# Side-chain choices for a minibinder against a DUF6998 protein

The target is a DUF6998 domain-containing protein from Enterobacteriaceae, possibly just one domain of it. Its binding site is a largely hydrophobic strand flanked by helices and loops.

Target sequence: MSAREAYRQYREAVTACKGIFARGGNVTGDYGEHLVKQLYGGELLPNSHKSADVRLGDGTLLQVKTRVNKTQLGGIRSWDFDYLIGIQLNDDAEVMLAVRVPGDDANLLI

Starting minibinder, 63 residues: SEEQVDIIQLPKELTANKKNRKKLYKFLSKIVKKYRKLFPKEYIPFFDIRGGYIYVLKFKLNQ

Predicted complex (target, then binder):
């Protein structure tokens, strides 16, 4: 398979995701936020929001970090959220680990 | 909608600082393997970590 064909297939998959859960940002991140909304409810915040990804009905702010086949979450420089949720996926999009910690304890995961 | 199924004391050495993050993830992965075998496929183990404890929750995914 050529590089052009591989890239074309990637673009088709991205378009399909936008029809279901993706909102124009990082597809993996958008999927993690979709899962968190299934688990906790609430509203997805705009991708332009600097510090949180989900707001619950009581005003609770969640930051969501999602990785594929990686044990550690990436760095975060946000302190304006109440909880950090870390999600690890495998290549089959199965949840291999899902963890919530208070924002004050986010250093345990970053 | 989630069910708490276990409470596990987080070992002190894993709560100390960033140096232990790898060990924390290995510890959590062992617990995940245990509960993934016990849960039906539509459920996942979810960890709520606070106060030196791991609260293991059983979450159903709608997929």
């Amino acid at each position: 398979m050529s590089a052009r064909e591989a890239y074309r297939q990637y673009r088709e998959a991205v378009t399909a995701c936008k029809g279901i859960f993706a909102r124009g940002g990082n597809v993996t991140g958008d999927y993690g936020e979709h899962l968190v909304k299934q688990l906790y409810g609430g509203e997805l915040l705009p991708n332009s929001h600097k510090s949180a990804d989900v707001r619950l009905g009581d005003g609770t702010l969640l930051q969501v970090k999602t990785r594929v086949n990686k044990t550690q979450l990436g760095g975060i420089r946000s302190w304006d959220f109440d909880y950090l949720i870390g999600i690890q996926l495998n290549d089959d999009a199965e949840v291999m680990l899902a963890v919530r910690v208070p924002g004050d304890d986010a250093n345990l995961l970053i | 909608s989630e069910e708490q199924v276990d409470i596990i004391q987080l070992p002190k050495e894993l709560t100390a600082n960033k140096k232990n993050r790898k060990k924390l993830y290995k510890f959590l992965s062992k617990i995940v393997k245990k509960y993934r075998k016990l849960f039906p496929k539509e459920y996942i183990p979810f960890f709520d970590i606070r106060g030196g404890y791991i609260y293991v929750l059983k979450f159903k995914l709608n997929q």

The binder's second strand pairs with the backbone of target Ala98 and Arg100. Its second helix lies across target Leu97 and Leu109, while its third strand and tail cover target Leu39 and Tyr40.

All structures and shifts in binding here come from computation, not experiment. Each round ranks a mutated binder against the incumbent, the best design so far, and mutations carry forward only when that variant takes over.

## The helix, the paired strand and the periphery

Round 1, p.Tyr25Asn/p.Phe59Leu, is predicted to diminish binding. Binder Tyr25 lies against target Thr71, Gln72, Leu97 and Leu109 and hydrogen-bonds to the Leu109 backbone, whereas asparagine only grazes Leu109. Leucine at binder position 59 loses the phenylalanine's hold on target Leu39 and Tyr40. Either loss of aromatic packing could be responsible.

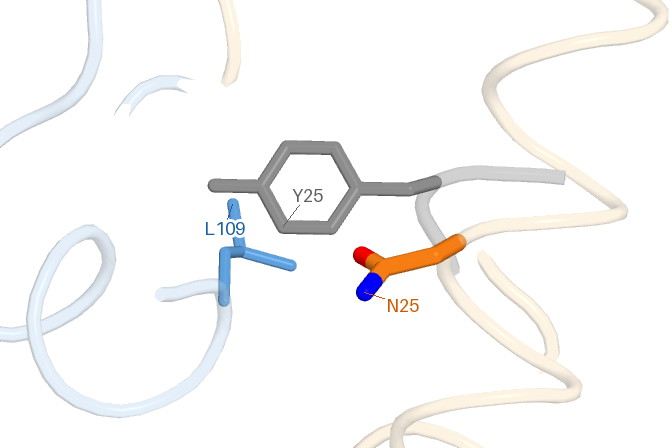
The p.Tyr25Asn site near target Leu109, with the old binder laid onto the new pose, the old side chain gray, the new one orange and the target's residue blue. The close-ups each come from a single predicted structure, whose polar contacts are dashed; the text follows the consensus of the predictions, so the two can differ.

In round 2, p.Ser1Tyr leaves computed binding about level. Neither residue makes lasting contact with the target from the binder's N-terminus, so the added ring apparently has nothing to work with.

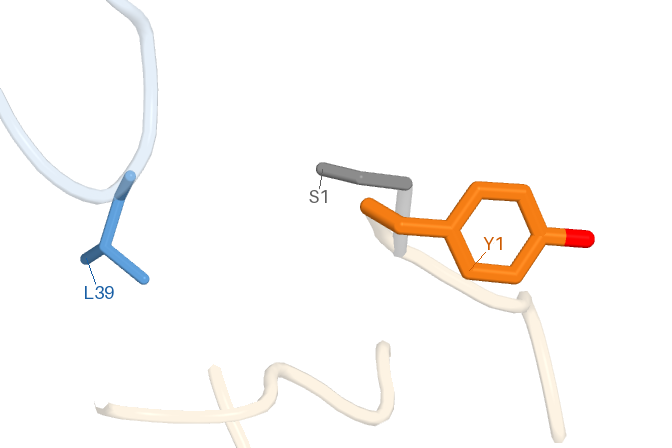
The p.Ser1Tyr site, shown with target Leu39.

Round 3 brings p.Arg21Val/p.Ile49Asp, and computed binding goes down. Binder Arg21 hydrogen-bonds to the backbone of target Asn107 and Ile110, which a valine side chain cannot do. The pose shifts, placing Val21 against target Leu73, Leu84 and Val101. Binder Asp49 keeps the backbone bond to target Arg100 but loses isoleucine's contact with Val99. Both the missing hydrogen bonds and a charge beside nonpolar surface are plausible costs.

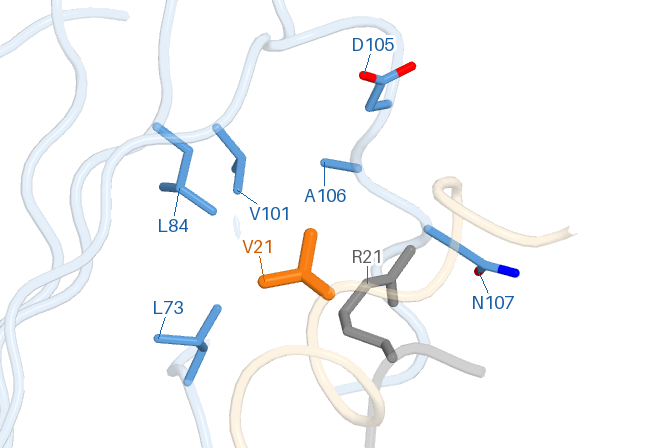
The p.Arg21Val site with target Leu73, Leu84, Val101 and Asn107, the old binder laid onto the new pose.

Round 4, p.Phe47Asp, is predicted to be very harmful. The backbone bonds to target Ala98 and Arg100 survive, as does contact with Val99, but the ring's packing against Leu97 disappears. The likely problem is a carboxylate shedding water to sit among hydrophobic side chains, a cost that intact strand pairing does not offset.

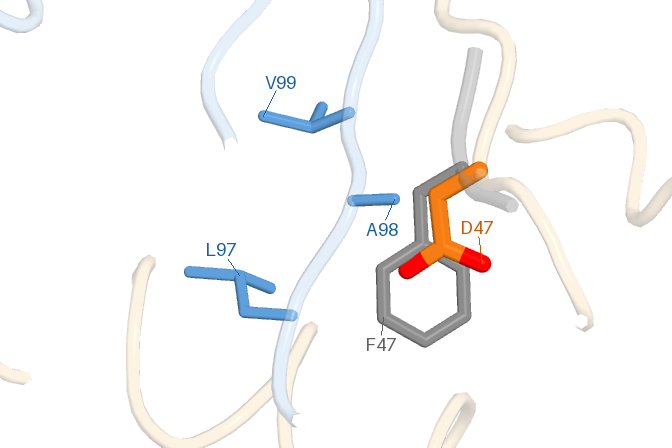
The p.Phe47Asp site beside target Leu97, Ala98 and Val99.

With p.Tyr25Gln/p.Ile44Trp, round 5 scores far below the incumbent. The variant cannot be placed reliably on the target, so its contacts are unknown. It gives up the broad packing of binder Tyr25 and puts a bulky indole where binder Ile44 meets target Val95. Either mutation might be disruptive.

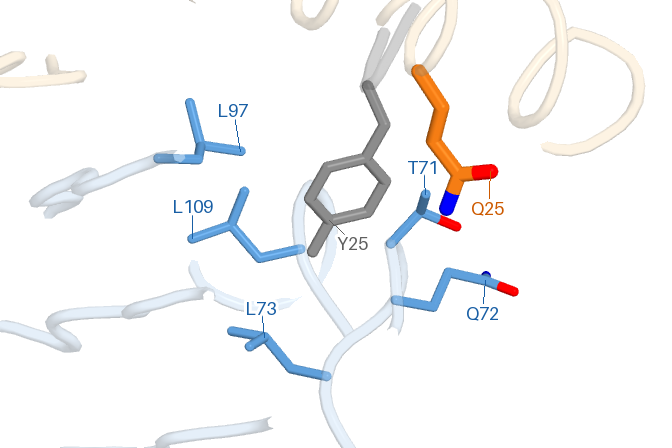
The p.Tyr25Gln site with target Thr71, Gln72, Leu97 and Leu109, the variant laid onto the earlier pose.

Computed binding drops sharply in round 6 with p.Leu28Val. Binder Leu28 reaches from the helix to target Leu97, and the variant has no dependable pose. Valine is shorter and, being beta-branched, less comfortable in a helix, so it may compromise both reach and helix stability.

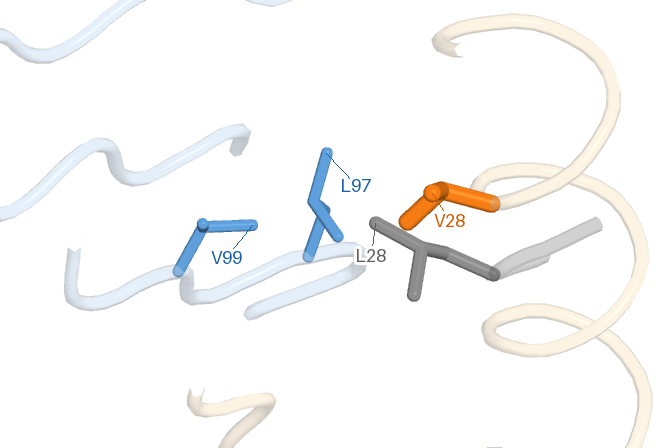
The p.Leu28Val site near target Leu97 and Val99.

Round 7, p.Phe46Val, is predicted to boost binding and becomes the incumbent. Binder Phe46 touches target Leu39, Tyr40, Ile85 and Ala98 through Arg100, while valine touches only Ala98. Elsewhere, binder Val32 gains target Leu97, binder Ile44 gains target Leu39, and binder Arg36 moves its hydrogen bond from the backbone of target Val95 to that of Met96. Perhaps the smaller, strand-friendly residue lets its neighbors settle closer. A side chain with many contacts is not necessarily the best fit.

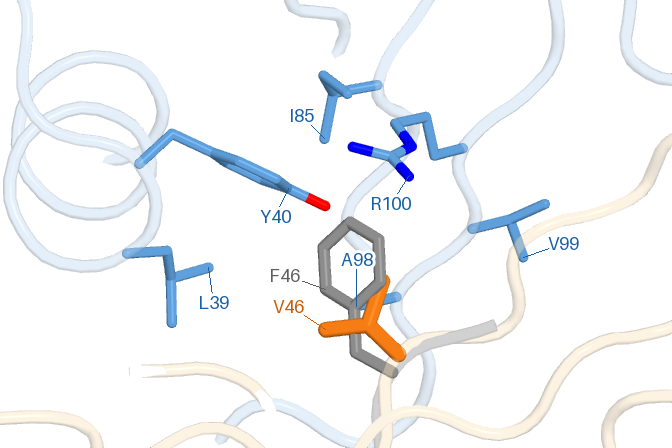
The p.Phe46Val site among target Leu39, Tyr40, Ile85 and Ala98.

## Around the target's strand

In round 8, p.Arg36Val is predicted to diminish binding greatly. Binder Arg36 rests against target Met96 as well as bonding to its backbone, and without it no trustworthy pose emerges. The long hydrogen-bond donor probably tethers this end of the helix, a job for which valine lacks both length and chemistry.

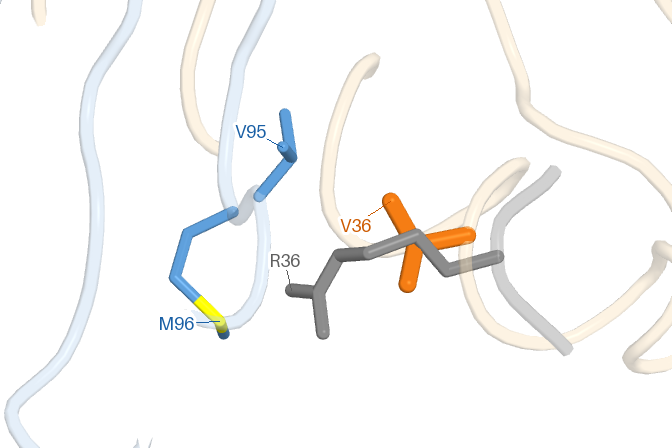
The p.Arg36Val site with target Val95 and Met96, the variant laid onto the earlier pose.

Round 9, p.Ser29Arg/p.Phe47Leu, scores above the incumbent, and both mutations carry forward. Binder Ser29 hardly reaches the target, whereas arginine hydrogen-bonds to target Gln88 and lies against Leu97. Binder Leu47 gives up target Leu97 but retains Val99 and the strand pairing. Those are the same contacts aspartate makes in round 4, which suggests that charge is the trouble there. The gain here cannot be assigned to either mutation alone.

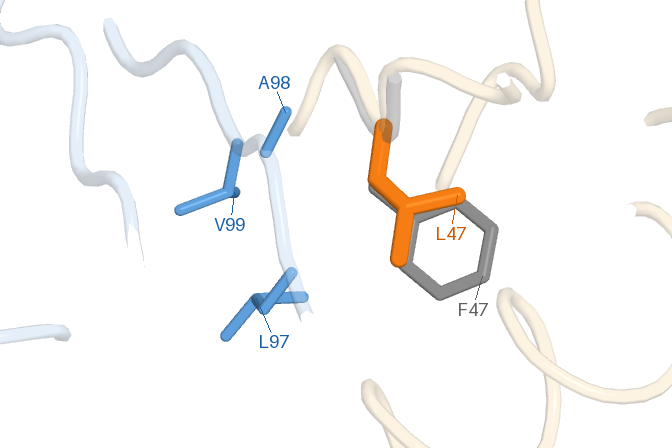
The p.Phe47Leu site beside target Leu97, Ala98 and Val99.

## The tail and the flanking contacts

Round 10, p.Leu61Phe, is predicted to be harmless but no improvement, so leucine stays. Both side chains cover target Leu35, Gln38 and Leu39, and the ring also reaches Val95. Leucine seems to supply all the nonpolar cover this patch rewards.

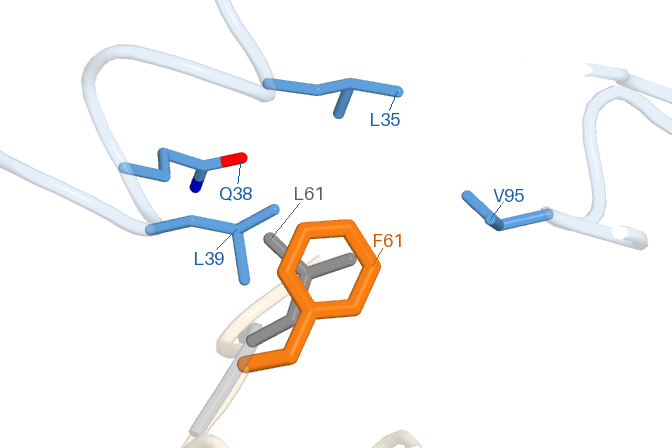
The p.Leu61Phe site with target Leu35, Gln38, Leu39 and Val95.

For p.Leu28Phe in round 11, computed binding is essentially unchanged and the incumbent stands. Phenylalanine meets target Leu97 just as leucine does. Together with round 6, this suggests that the position accepts extra bulk more readily than a short, beta-branched side chain.

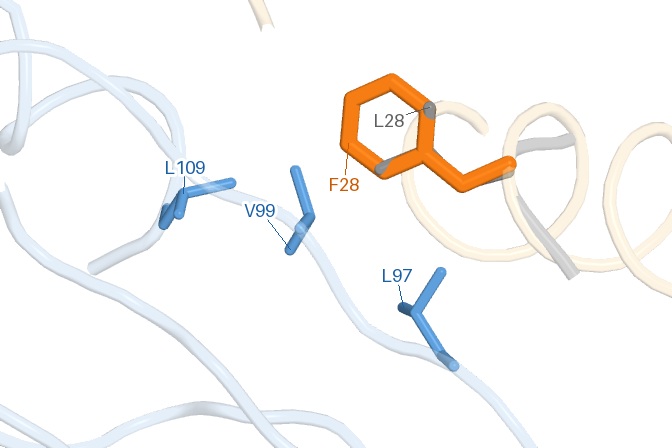
The p.Leu28Phe site near target Leu97, Val99 and Leu109.

Round 12, p.Tyr25Asn/p.Leu61Val, is predicted to be harmful. Binder Asn25 touches target Thr71 and hydrogen-bonds to Gln88, but loses tyrosine's contacts with Gln72, Leu97 and Leu109. Binder Val61 only brushes target Gln38 and Leu39. Both positions lose packing, and the new hydrogen bond apparently fails to compensate.

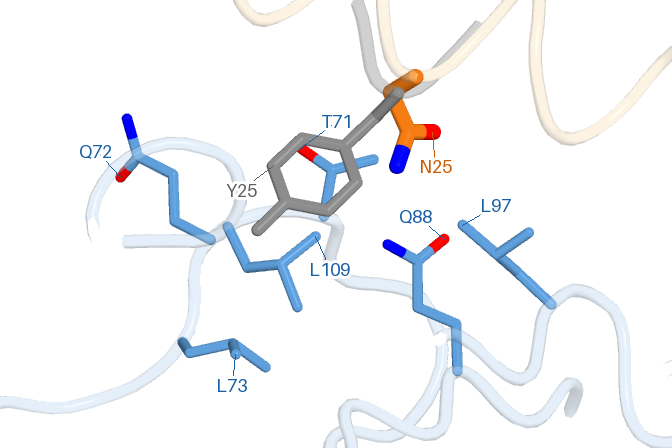
The p.Tyr25Asn site with target Thr71, Gln72, Gln88, Leu97 and Leu109.

In round 13, p.Asp48Glu scores level with the incumbent and is not kept. Either acid forms a salt bridge with target Arg100, whose flexible side chain presumably absorbs the difference in length.

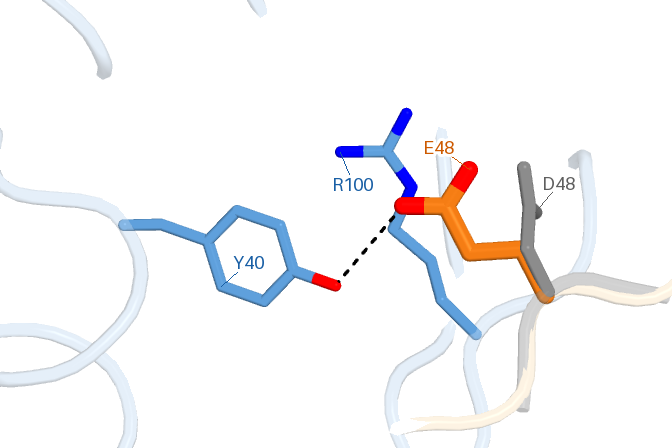
The p.Asp48Glu site with target Tyr40 and Arg100.

## The helix face and the neighboring strand

Round 14, p.Tyr25Arg/p.Phe59Ile, sends computed binding far down. Binder Arg25 hydrogen-bonds to target Thr71 and touches Gln72, but leaves Leu97 and Leu109. Binder Arg21 and Leu28 lose packing too. Since binder Ile59 still covers target Leu39 and Tyr40, the contacts point toward position 25, although the paired mutations leave that unproven.

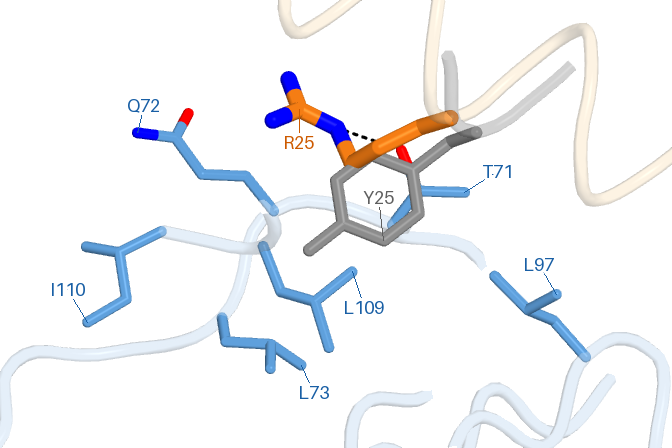
The p.Tyr25Arg site among target Thr71, Gln72, Leu97 and Leu109.

The round 15 variant, p.Arg21Asn/p.Tyr25Asn, scores below the incumbent. Binder Asn21 keeps a hydrogen bond to the backbone of target Ile110 but loses those to Asn107 and Leu108, along with arginine's packing. Binder Asn25 bonds to target Gln88 and the Thr71 backbone without reaching Leu97 or Leu109. Short amides find polar partners here, but seem unable to replace the surface that larger residues bury.

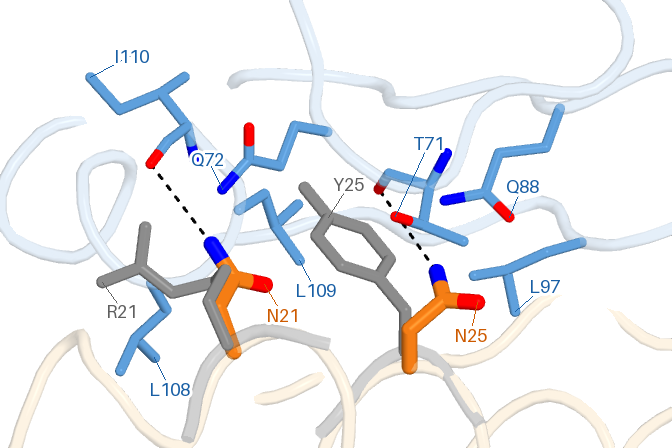
The p.Arg21Asn/p.Tyr25Asn sites with target Thr71, Gln88, Leu97, Leu108, Leu109 and Ile110.

Round 16, p.Leu47Tyr, is predicted to diminish binding severely. Tyrosine preserves the strand pairing and trades target Val99 for Leu97, while binder Arg21 loses its bonds to the backbone of target Asn107 and Leu108. Phenylalanine is accommodated here in earlier incumbents, so ring size alone is an unconvincing explanation. The hydroxyl may be unwelcome in a nonpolar spot, or the ring may fit less well now that binder Arg29 is present.

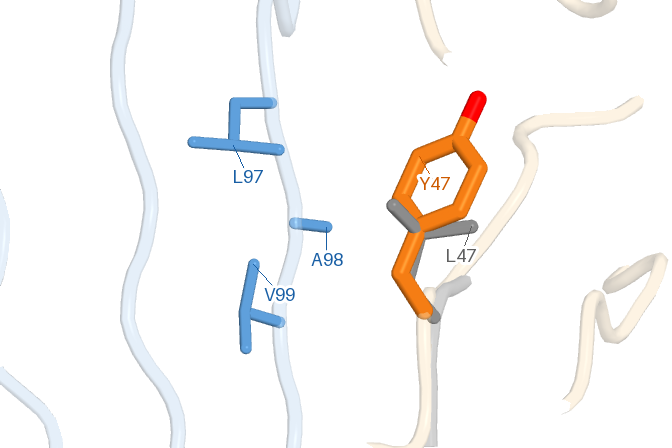
The p.Leu47Tyr site beside target Leu97, Ala98 and Val99.

In round 17, p.Val32Ala is predicted to be helpful and is kept. Both residues touch target Leu97. Binder Arg36, which has bonded to target Val95 since round 9, returns to Met96, and binder Leu47 moves from target Val99 to Leu97. Alanine favors helices and takes less room, so it may let the helix seat more snugly, though the contacts alone do not establish why it wins.

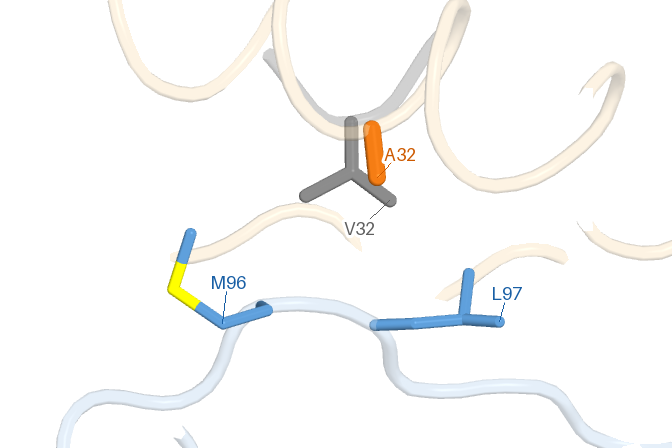
The p.Val32Ala site near target Met96 and Leu97.

## The whole interface

The best design overall carries p.Ser29Arg/p.Val32Ala/p.Phe46Val/p.Phe47Leu. Its predicted binding is far above that of the start, and its interface is modelled with confidence.

Final sequence: SEEQVDIIQLPKELTANKKNRKKLYKFLRKIAKKYRKLFPKEYIPVLDIRGGYIYVLKFKLNQ

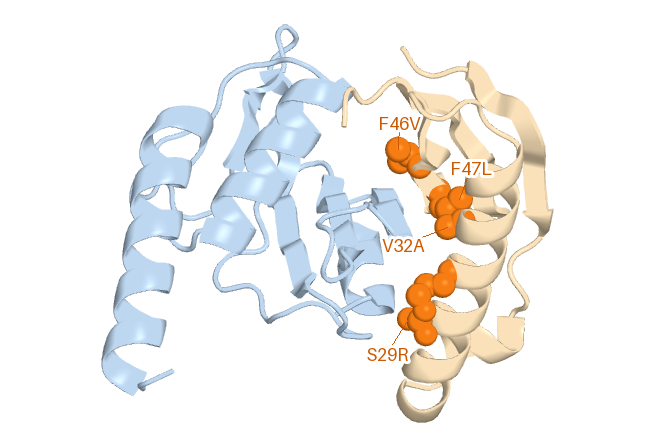
The final complex, with the target pale blue, the binder pale orange and side chains that differ from the start as orange spheres.

The predictions favor a binder strand that pairs with target Ala98 and Arg100 through positions 47 and 49. Along it, they prefer compact valine at 46 and a nonpolar residue such as leucine at 47. The best design also retains isoleucine at 49 against target Val99 and Val101, while either acid serves at 48 opposite target Arg100.

On the binder helix, they favor surrounding target Leu97 with tyrosine at 25, leucine or phenylalanine at 28, arginine at 29 and alanine at 32. Arginines at 21 and 36 reach the target backbone on either side. Beyond the helix, phenylalanine at 59 and leucine or phenylalanine at 61 cover the patch around target Leu39. The evidence for binder positions 21, 25, 29, 49 and 59 comes only from paired mutations, although every variant lacking Tyr25 scores below its incumbent.

The clearest things to avoid in the binder, by these predictions, are aspartate or tyrosine at 47 and valine at 28 or 36. Trading broad packing for short polar side chains also fares poorly, and extra aromatic bulk at 1, 28 or 61 brings no computed gain.